Biochemist: The target is a 4-fold beta flower domain-containing protein from Hymenobacter.

Target sequence: MKTKVYRWNGQYFGFIYNDRLFDKNSKYLGWIDGGEVWQKNGHYLGEIVDECYILRRVNMAARAVRAVRATPAVPAVPAAPAARAARAARASTVDALDQY

Starting nanobody, numbered sequentially: QVQLQESGGGLVQAGGSLRLSCAASGTIFSEYYLGWYRQAPGKERELVAGISPRGGTNYADSVKSRFTISRDNAKNTVYLQMNSLKPEDTAVYYCAALNLRYDTGIYWGQGTQVTVSS

Modelled complex:
Amino acid sequence: MKTKVYRWNGQYFGFIYNDRLFDKNSKYLGWIDGGEVWQKNGHYLGEIVDECYILRRVNMAARAVRAVRATPAVPAVPAAPAARAARAARASTVDALDQY
Amino acid sequence: QVQLQESGGGLVQAGGSLRLSCAASGTIFSEYYLGWYRQAPGKERELVAGISPRGGTNYADSVKSRFTISRDNAKNTVYLQMNSLKPEDTAVYYCAALNLRYDTGIYWGQGTQVTVSS
């Protein structure tokens, strides 16, 4: 199942499939482990919030880099869903997807 | 290595304005999440405002609509425009930079004092 992922401002960003994160064009970005998202380069990205957002805490110590996981096969590009309403800012977090 | 230097702090009367600047050296600022944090005596350091590489901004509720963060990547500088200042805004303000792609921790400036008199 492809779980749609949105930017904090409500714009459709991409999806999670088999614990891997992709952008809206099926570009592989990283993996999911226990609610945490890790980038394909092994660096921490952020935490999954409300199943479909990824936030980065900016008041915590750096996380140790992890071993890179194998690149998955490219999945079919899914249909884009409608945008959602923007979310109110949360203290000490930023949208982890704002680098993409 | 990123080095950050704040300027623009000082003493101002309640209702006044200040503009803080933070210049960076040692890297390309455009790839960084940039933020302003503040710490009053006896309190924890808190995020005041942040701006992402794509220009998205976020603000603490206590400063929303009064403070504006902006960045000038050509000058490797981030700004905090502070309007309608209140005594409770009194704190040391810290510039911060975080590379979301290559997380090596937060780089901090040395801080600049802002004092708002009633």

Structural biologist: Every structure and binding change here is a computer prediction, not a measurement.

Biochemist: What happens with asparagine in place of Arg101 and valine in place of Gly105, both in the binder's CDR3?

Structural biologist: Predicted affinity falls sharply, and no reliable complex emerges. In the starting design, our reference, Arg101 hydrogen-bonds through its backbone to target Gln39 and Asn41, while Gly105 grazes target Ala62. Valine could restrict the loop's shape, but the two effects can't be separated.

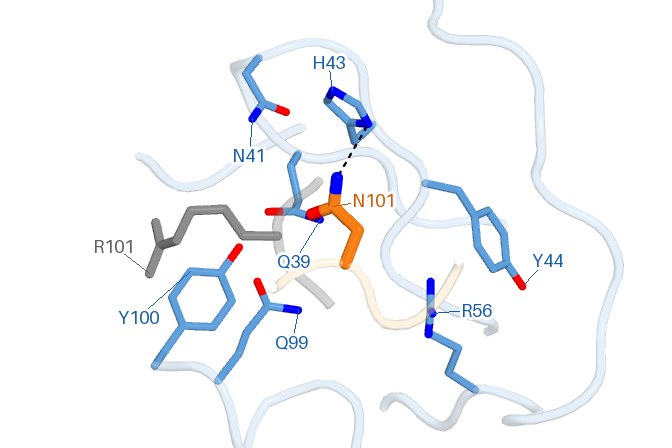
Asparagine in place of Arg101 near target Gln39 and Asn41, with the old side chain gray, the new one orange and target residues blue. These views use one predicted model apiece and draw its polar contacts as dashes; only those that persist from model to model count as bonds in the text.

Biochemist: And lysine in place of Arg101, alone?

Structural biologist: That is a better predicted binder, and it becomes the reference. Lysine keeps the positive charge and the same backbone bonds to target Gln39 and Asn41, so the contacts don't explain the gain.

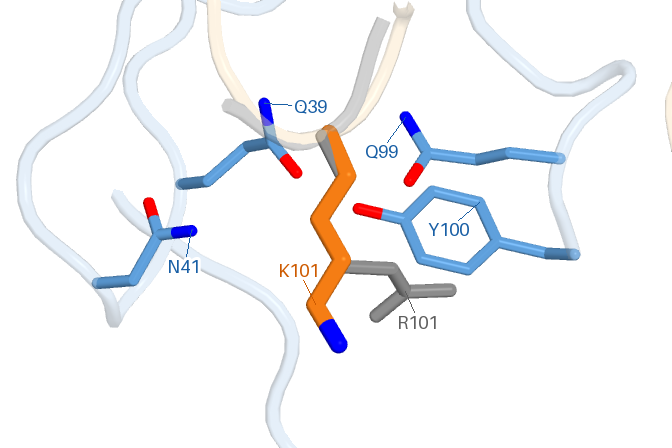
Lysine in place of Arg101, with target Gln39, Asn41 and Gln99.

Biochemist: What about tyrosine in place of Leu98, also in CDR3?

Structural biologist: It is expected to hurt badly. The binder's Leu98 only brushes target Arg56 and Val94, and with tyrosine the model can't place the nanobody reliably. There may be too little room for a ring.

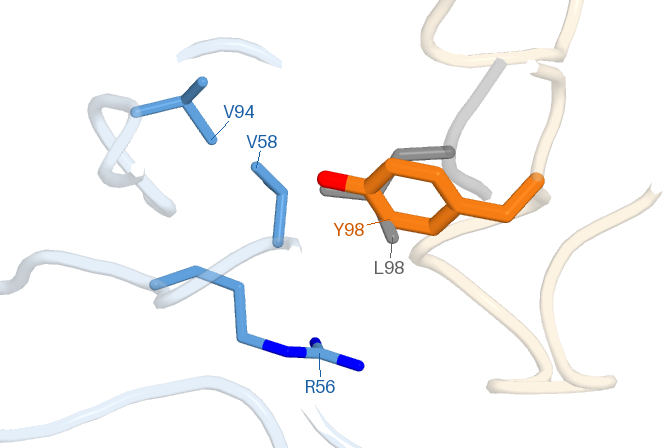
Tyrosine in place of Leu98, with target Arg56, Val58 and Val94.

Biochemist: How does tyrosine in place of Lys101 fare?

Structural biologist: Predicted affinity falls. The backbone bonds to target Gln39 and Asn41 survive, and the ring even adds packing against target Gln99. The contacts give no clear cause, though a flexible, positive side chain may suit this polar spot better.

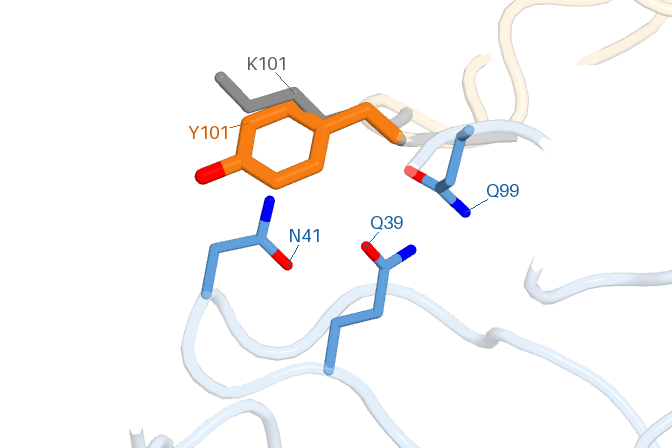
Tyrosine in place of Lys101, with target Gln39, Asn41 and Gln99.

Biochemist: Take arginine in place of Tyr33, in CDR1, with glutamate in place of Leu98.

Structural biologist: The mutant is a far poorer predicted binder, with no dependable docking. Both original residues meet target Val94, Tyr33 firmly and Leu98 lightly. Charges beside that nonpolar side chain are probably costly, though either edit could be responsible.

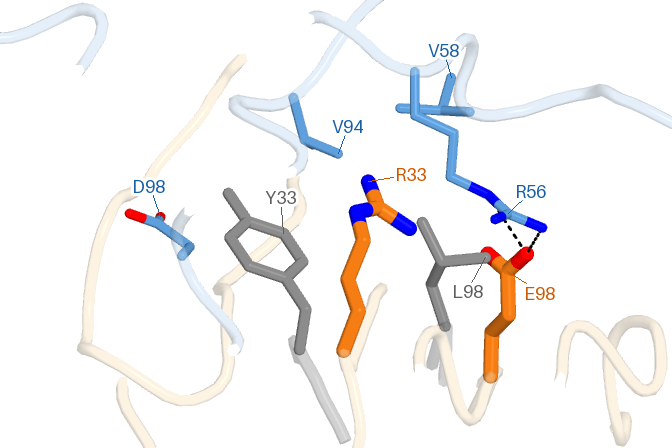
Arginine in place of Tyr33 and glutamate in place of Leu98, with target Arg56, Val58 and Val94.

Biochemist: What does asparagine in place of Leu100 do in CDR3?

Structural biologist: It is expected to hurt. The binder's Leu100 packs against target Arg56, Ala96, Asp98 and Gln99. Asparagine hydrogen-bonds to target Arg56, Gln99 and the Leu45 backbone, but keeps only the Arg56 packing. The binder's Asp103 also loses its backbone bond to target His43. The new polar contacts apparently don't repay those losses.

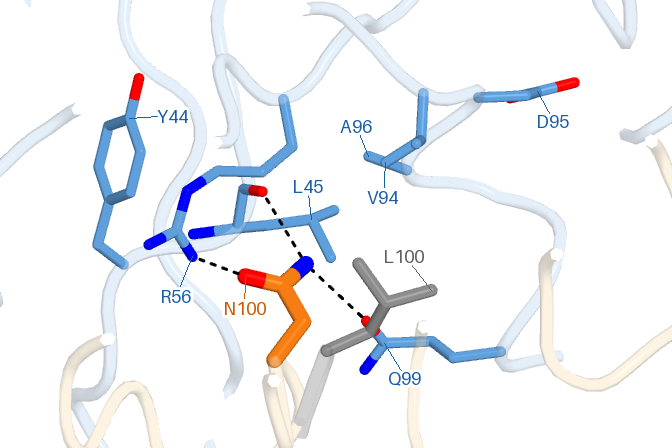
Asparagine in place of Leu100, with target Leu45, Arg56, Ala96 and Gln99.

Biochemist: And threonine in place of Leu98 together with asparagine in place of Asp103?

Structural biologist: Predicted affinity drops steeply, leaving no trustworthy pose. Asp103, in CDR3, forms a salt bridge with target Arg56, bonds to His43 and Arg63, and packs against Tyr44 and Ala62. Neutral asparagine can't form that salt bridge, a plausible cause, but threonine also shortens the side chain near target Val94.

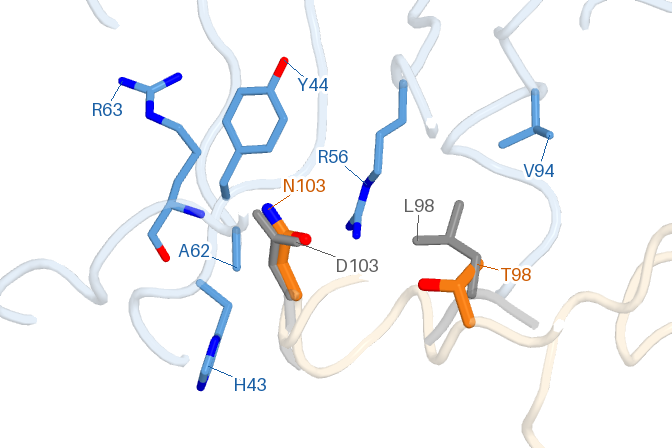
Threonine in place of Leu98 and asparagine in place of Asp103, with target His43, Arg56, Arg63 and Val94.

Biochemist: What about phenylalanine in place of Tyr33?

Structural biologist: Predicted affinity rises, and this mutant is the new reference. Without the hydroxyl, the ring packs against target Val58 as well as Val94, and two valines should suit a wholly nonpolar ring. The binder also gains hydrogen bonds from Tyr37 to the target's Val58 backbone and from Ser52 to target Asp98, although its Leu100 loses some contacts.

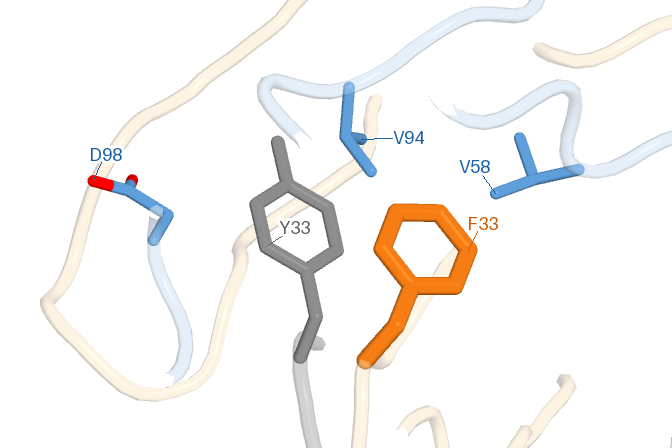
Phenylalanine in place of Tyr33, with target Val58, Val94 and Asp98.

Biochemist: In CDR2, how does asparagine in place of Gly56 do?

Structural biologist: It makes a poorer predicted binder. Glycine bonds to target Asp98 through its backbone. Asparagine still bonds to that residue, but the binder's nearby Arg54 loses its backbone-to-backbone bond there. Glycine may allow a loop shape that larger residues disturb.

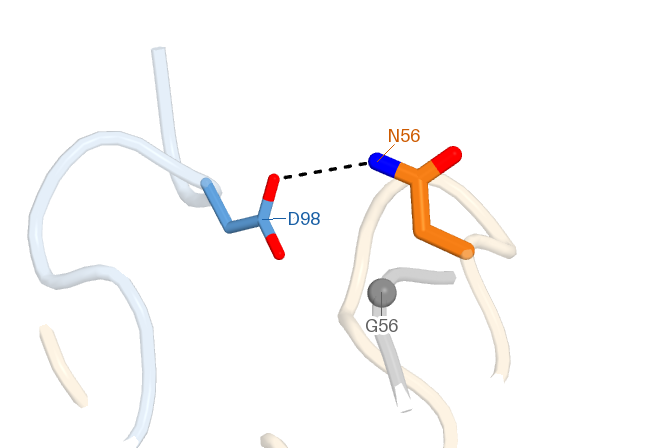
Asparagine in place of Gly56, with target Asp98.

Biochemist: And lysine in place of Arg54, in the same loop?

Structural biologist: Predicted affinity goes down. Despite lying near the like-charged target Arg7, Arg54 packs against target Asp98 and bonds to the backbones of Asp98 and Tyr100. Lysine merely packs against Tyr100, and the nanobody shifts, taking its Phe33 and Tyr37 off target Val58. Arginine's broad hydrogen-bonding tip seems to matter beyond its charge.

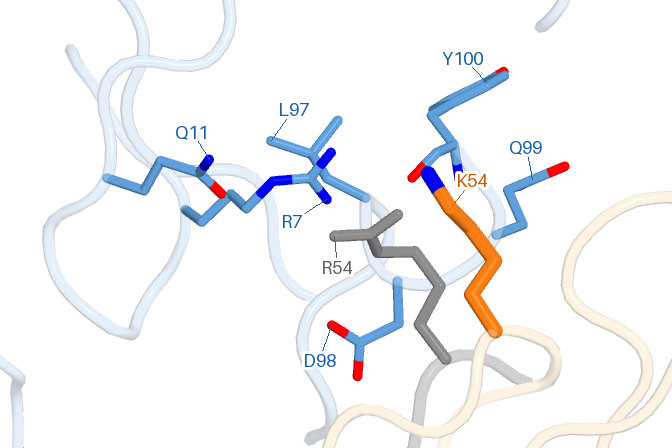
Lysine in place of Arg54, with target Arg7, Asp98 and Tyr100.

Biochemist: What happens with arginine in place of Leu100?

Structural biologist: It is expected to hurt greatly, and the model settles on no convincing complex. Leucine bonds through its backbone to target Gln39 and lies against target Arg56. A longer, positive side chain there would probably bring crowding and repulsion.

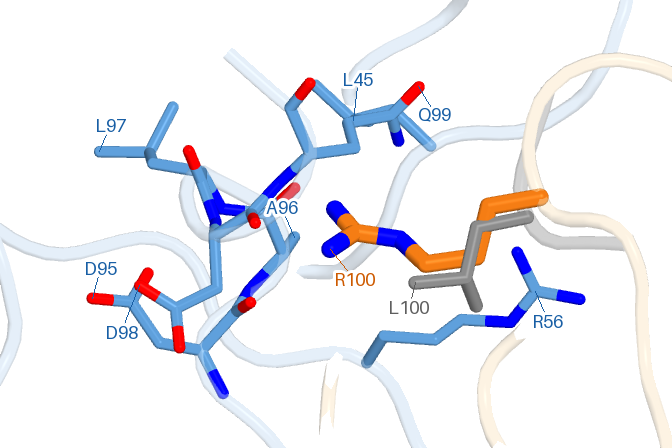
Arginine in place of Leu100, laid onto the reference pose, with target Leu45, Arg56 and Gln99.

Biochemist: How about leucine in place of Gly56?

Structural biologist: Predicted affinity falls a long way. Leucine gives up glycine's backbone bond to target Asp98 for a glancing touch on target Arg7, and the binder's Arg54 again loses its backbone bond to Asp98. Unlike asparagine, leucine has no polar group to compensate, which may explain the larger drop.

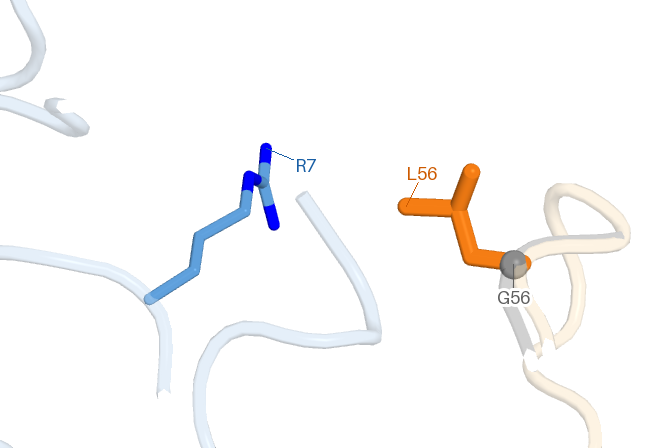
Leucine in place of Gly56 near target Arg7, with the reference binder laid onto the new pose.

Biochemist: Consider glutamate in place of Arg54 with threonine in place of Lys101.

Structural biologist: That is a much poorer predicted binder, without a credible pose. Glutamate might attract target Arg7, but it would put a negative charge beside target Asp98 and remove arginine's hydrogen-bond donors. Threonine's branching might disturb the backbone bonds to target Gln39 and Asn41. Their shares of the loss are unknown.

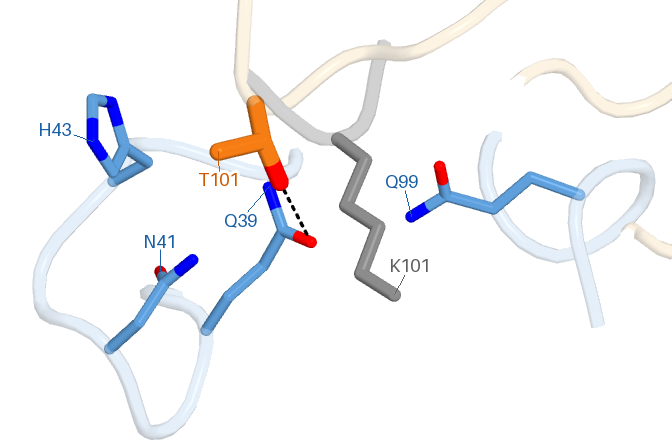
Threonine in place of Lys101, with target Gln39, Asn41 and His43.

Biochemist: What does leucine in place of Phe33 do?

Structural biologist: Predicted affinity falls heavily. Leucine still packs against target Val94 but no longer against Val58, and the hydrogen bonds that the binder's Tyr37 and Ser52 gained with phenylalanine disappear. Being nonpolar seems insufficient without the ring's size and flat shape.

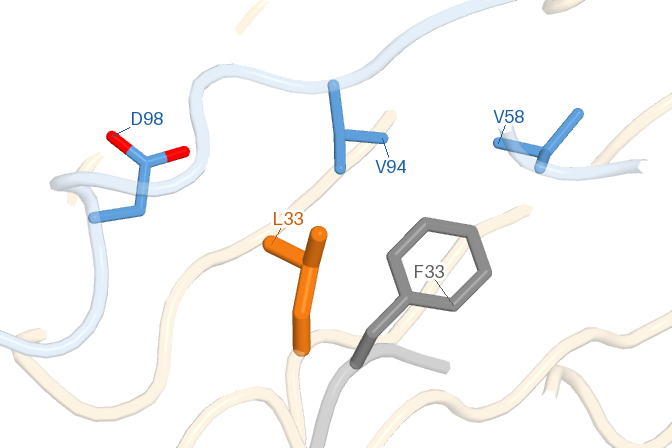
Leucine in place of Phe33, with target Val58, Val94 and Asp98.

Biochemist: And lysine in place of Phe33?

Structural biologist: This is expected to hurt severely, and the nanobody's placement becomes uncertain. A flexible, charged chain is presumably a poor substitute for a ring against target Val58 and Val94.

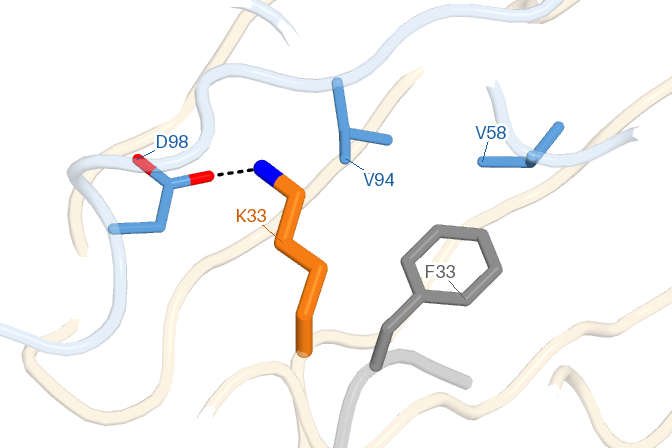
Lysine in place of Phe33, with target Val58, Val94 and Asp98.

Biochemist: What about leucine in place of Phe33 plus glutamine in place of Tyr102?

Structural biologist: The pair gives a far poorer predicted binder, with no reliable docking. Glutamine removes the CDR3 ring that rests against target His43. Leucine alone was already very costly but still gave a pose, so glutamine may add to the damage, though it isn't seen on its own.

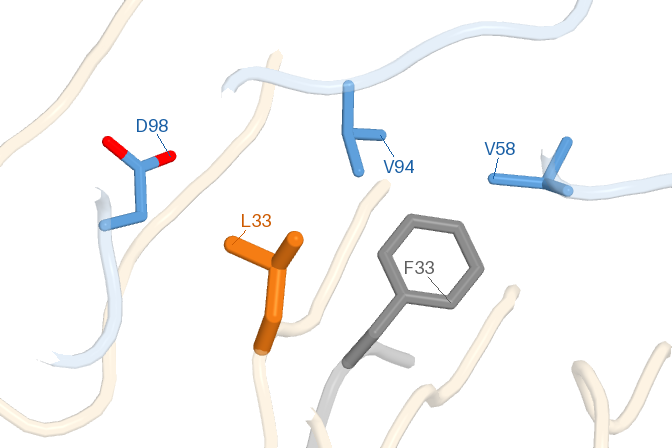
Leucine in place of Phe33, with target Val58, Val94 and Asp98.

Biochemist: How does aspartate in place of Gly55, in CDR2, fare with leucine in place of Ile106, in CDR3?

Structural biologist: Predicted affinity rises, making this the reference. Gly55 grazed target Asp98, whereas aspartate has no consistent target contact. Ile106 brushed target Val58 and Met60, and leucine brushes only Val58. Elsewhere, the binder's Pro53 gains packing on target Asp98 and its Leu100 engages target Gln99, while its Arg54 and Gly56 lose their backbone bonds to Asp98. The benefit may be indirect, and neither edit can be credited alone.

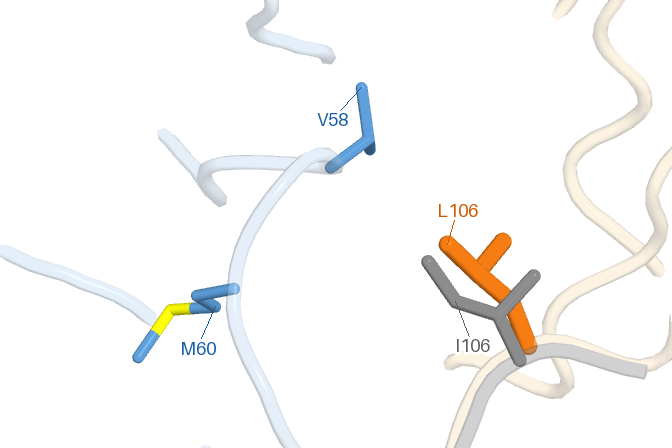
Leucine in place of Ile106, with target Val58 and Met60.

Biochemist: Which design comes out best overall?

Structural biologist: That one, carrying Phe33, Asp55, Lys101 and Leu106. It is a far better predicted binder than the start, and its interface is modelled with confidence.

Final sequence: QVQLQESGGGLVQAGGSLRLSCAASGTIFSEYFLGWYRQAPGKERELVAGISPRDGTNYADSVKSRFTISRDNAKNTVYLQMNSLKPEDTAVYYCAALNLKYDTGLYWGQGTQVTVSS

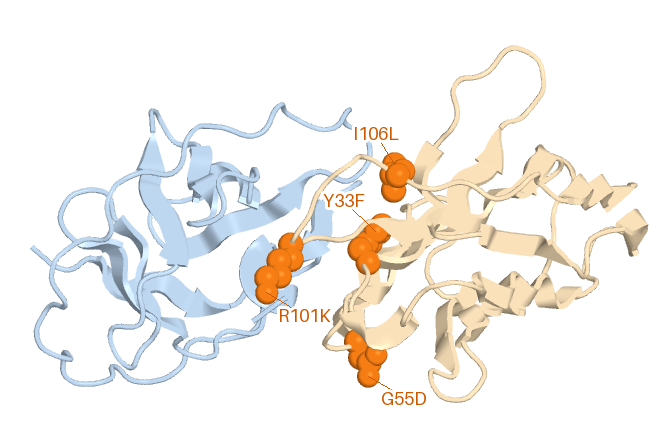
The whole final complex, with the target pale blue, the binder pale orange and the side chains that differ from the start as orange spheres.

Biochemist: So what does this target want from a binder?

Structural biologist: The predictions favor a nonpolar aromatic ring at binder position 33, spanning target Val58 and Val94. In CDR2, they favor arginine at 54, reaching the target's Tyr100 backbone, and glycine at 56, with Ser52 and Pro53 against target Asp98.

In CDR3, they favor leucine at 100 and lysine at 101, whose backbones bond to the target around Gln39 and Asn41. Asp103, paired with target Arg56, looks worth keeping, as do Leu98 and Tyr102, though the evidence for Asp103 and Tyr102 comes only from their contacts and from paired edits. The binder's Tyr37, Leu47 and Asn58 add modelled contacts that no edit probes directly.

The predictions argue against charged or non-aromatic residues at 33, lysine at 54, added bulk at 56 or 98, and polar or positive replacements at 100. They also caution against judging an edit by its new contacts alone, since an extra hydrogen bond can come at the cost of packing or of bonds elsewhere.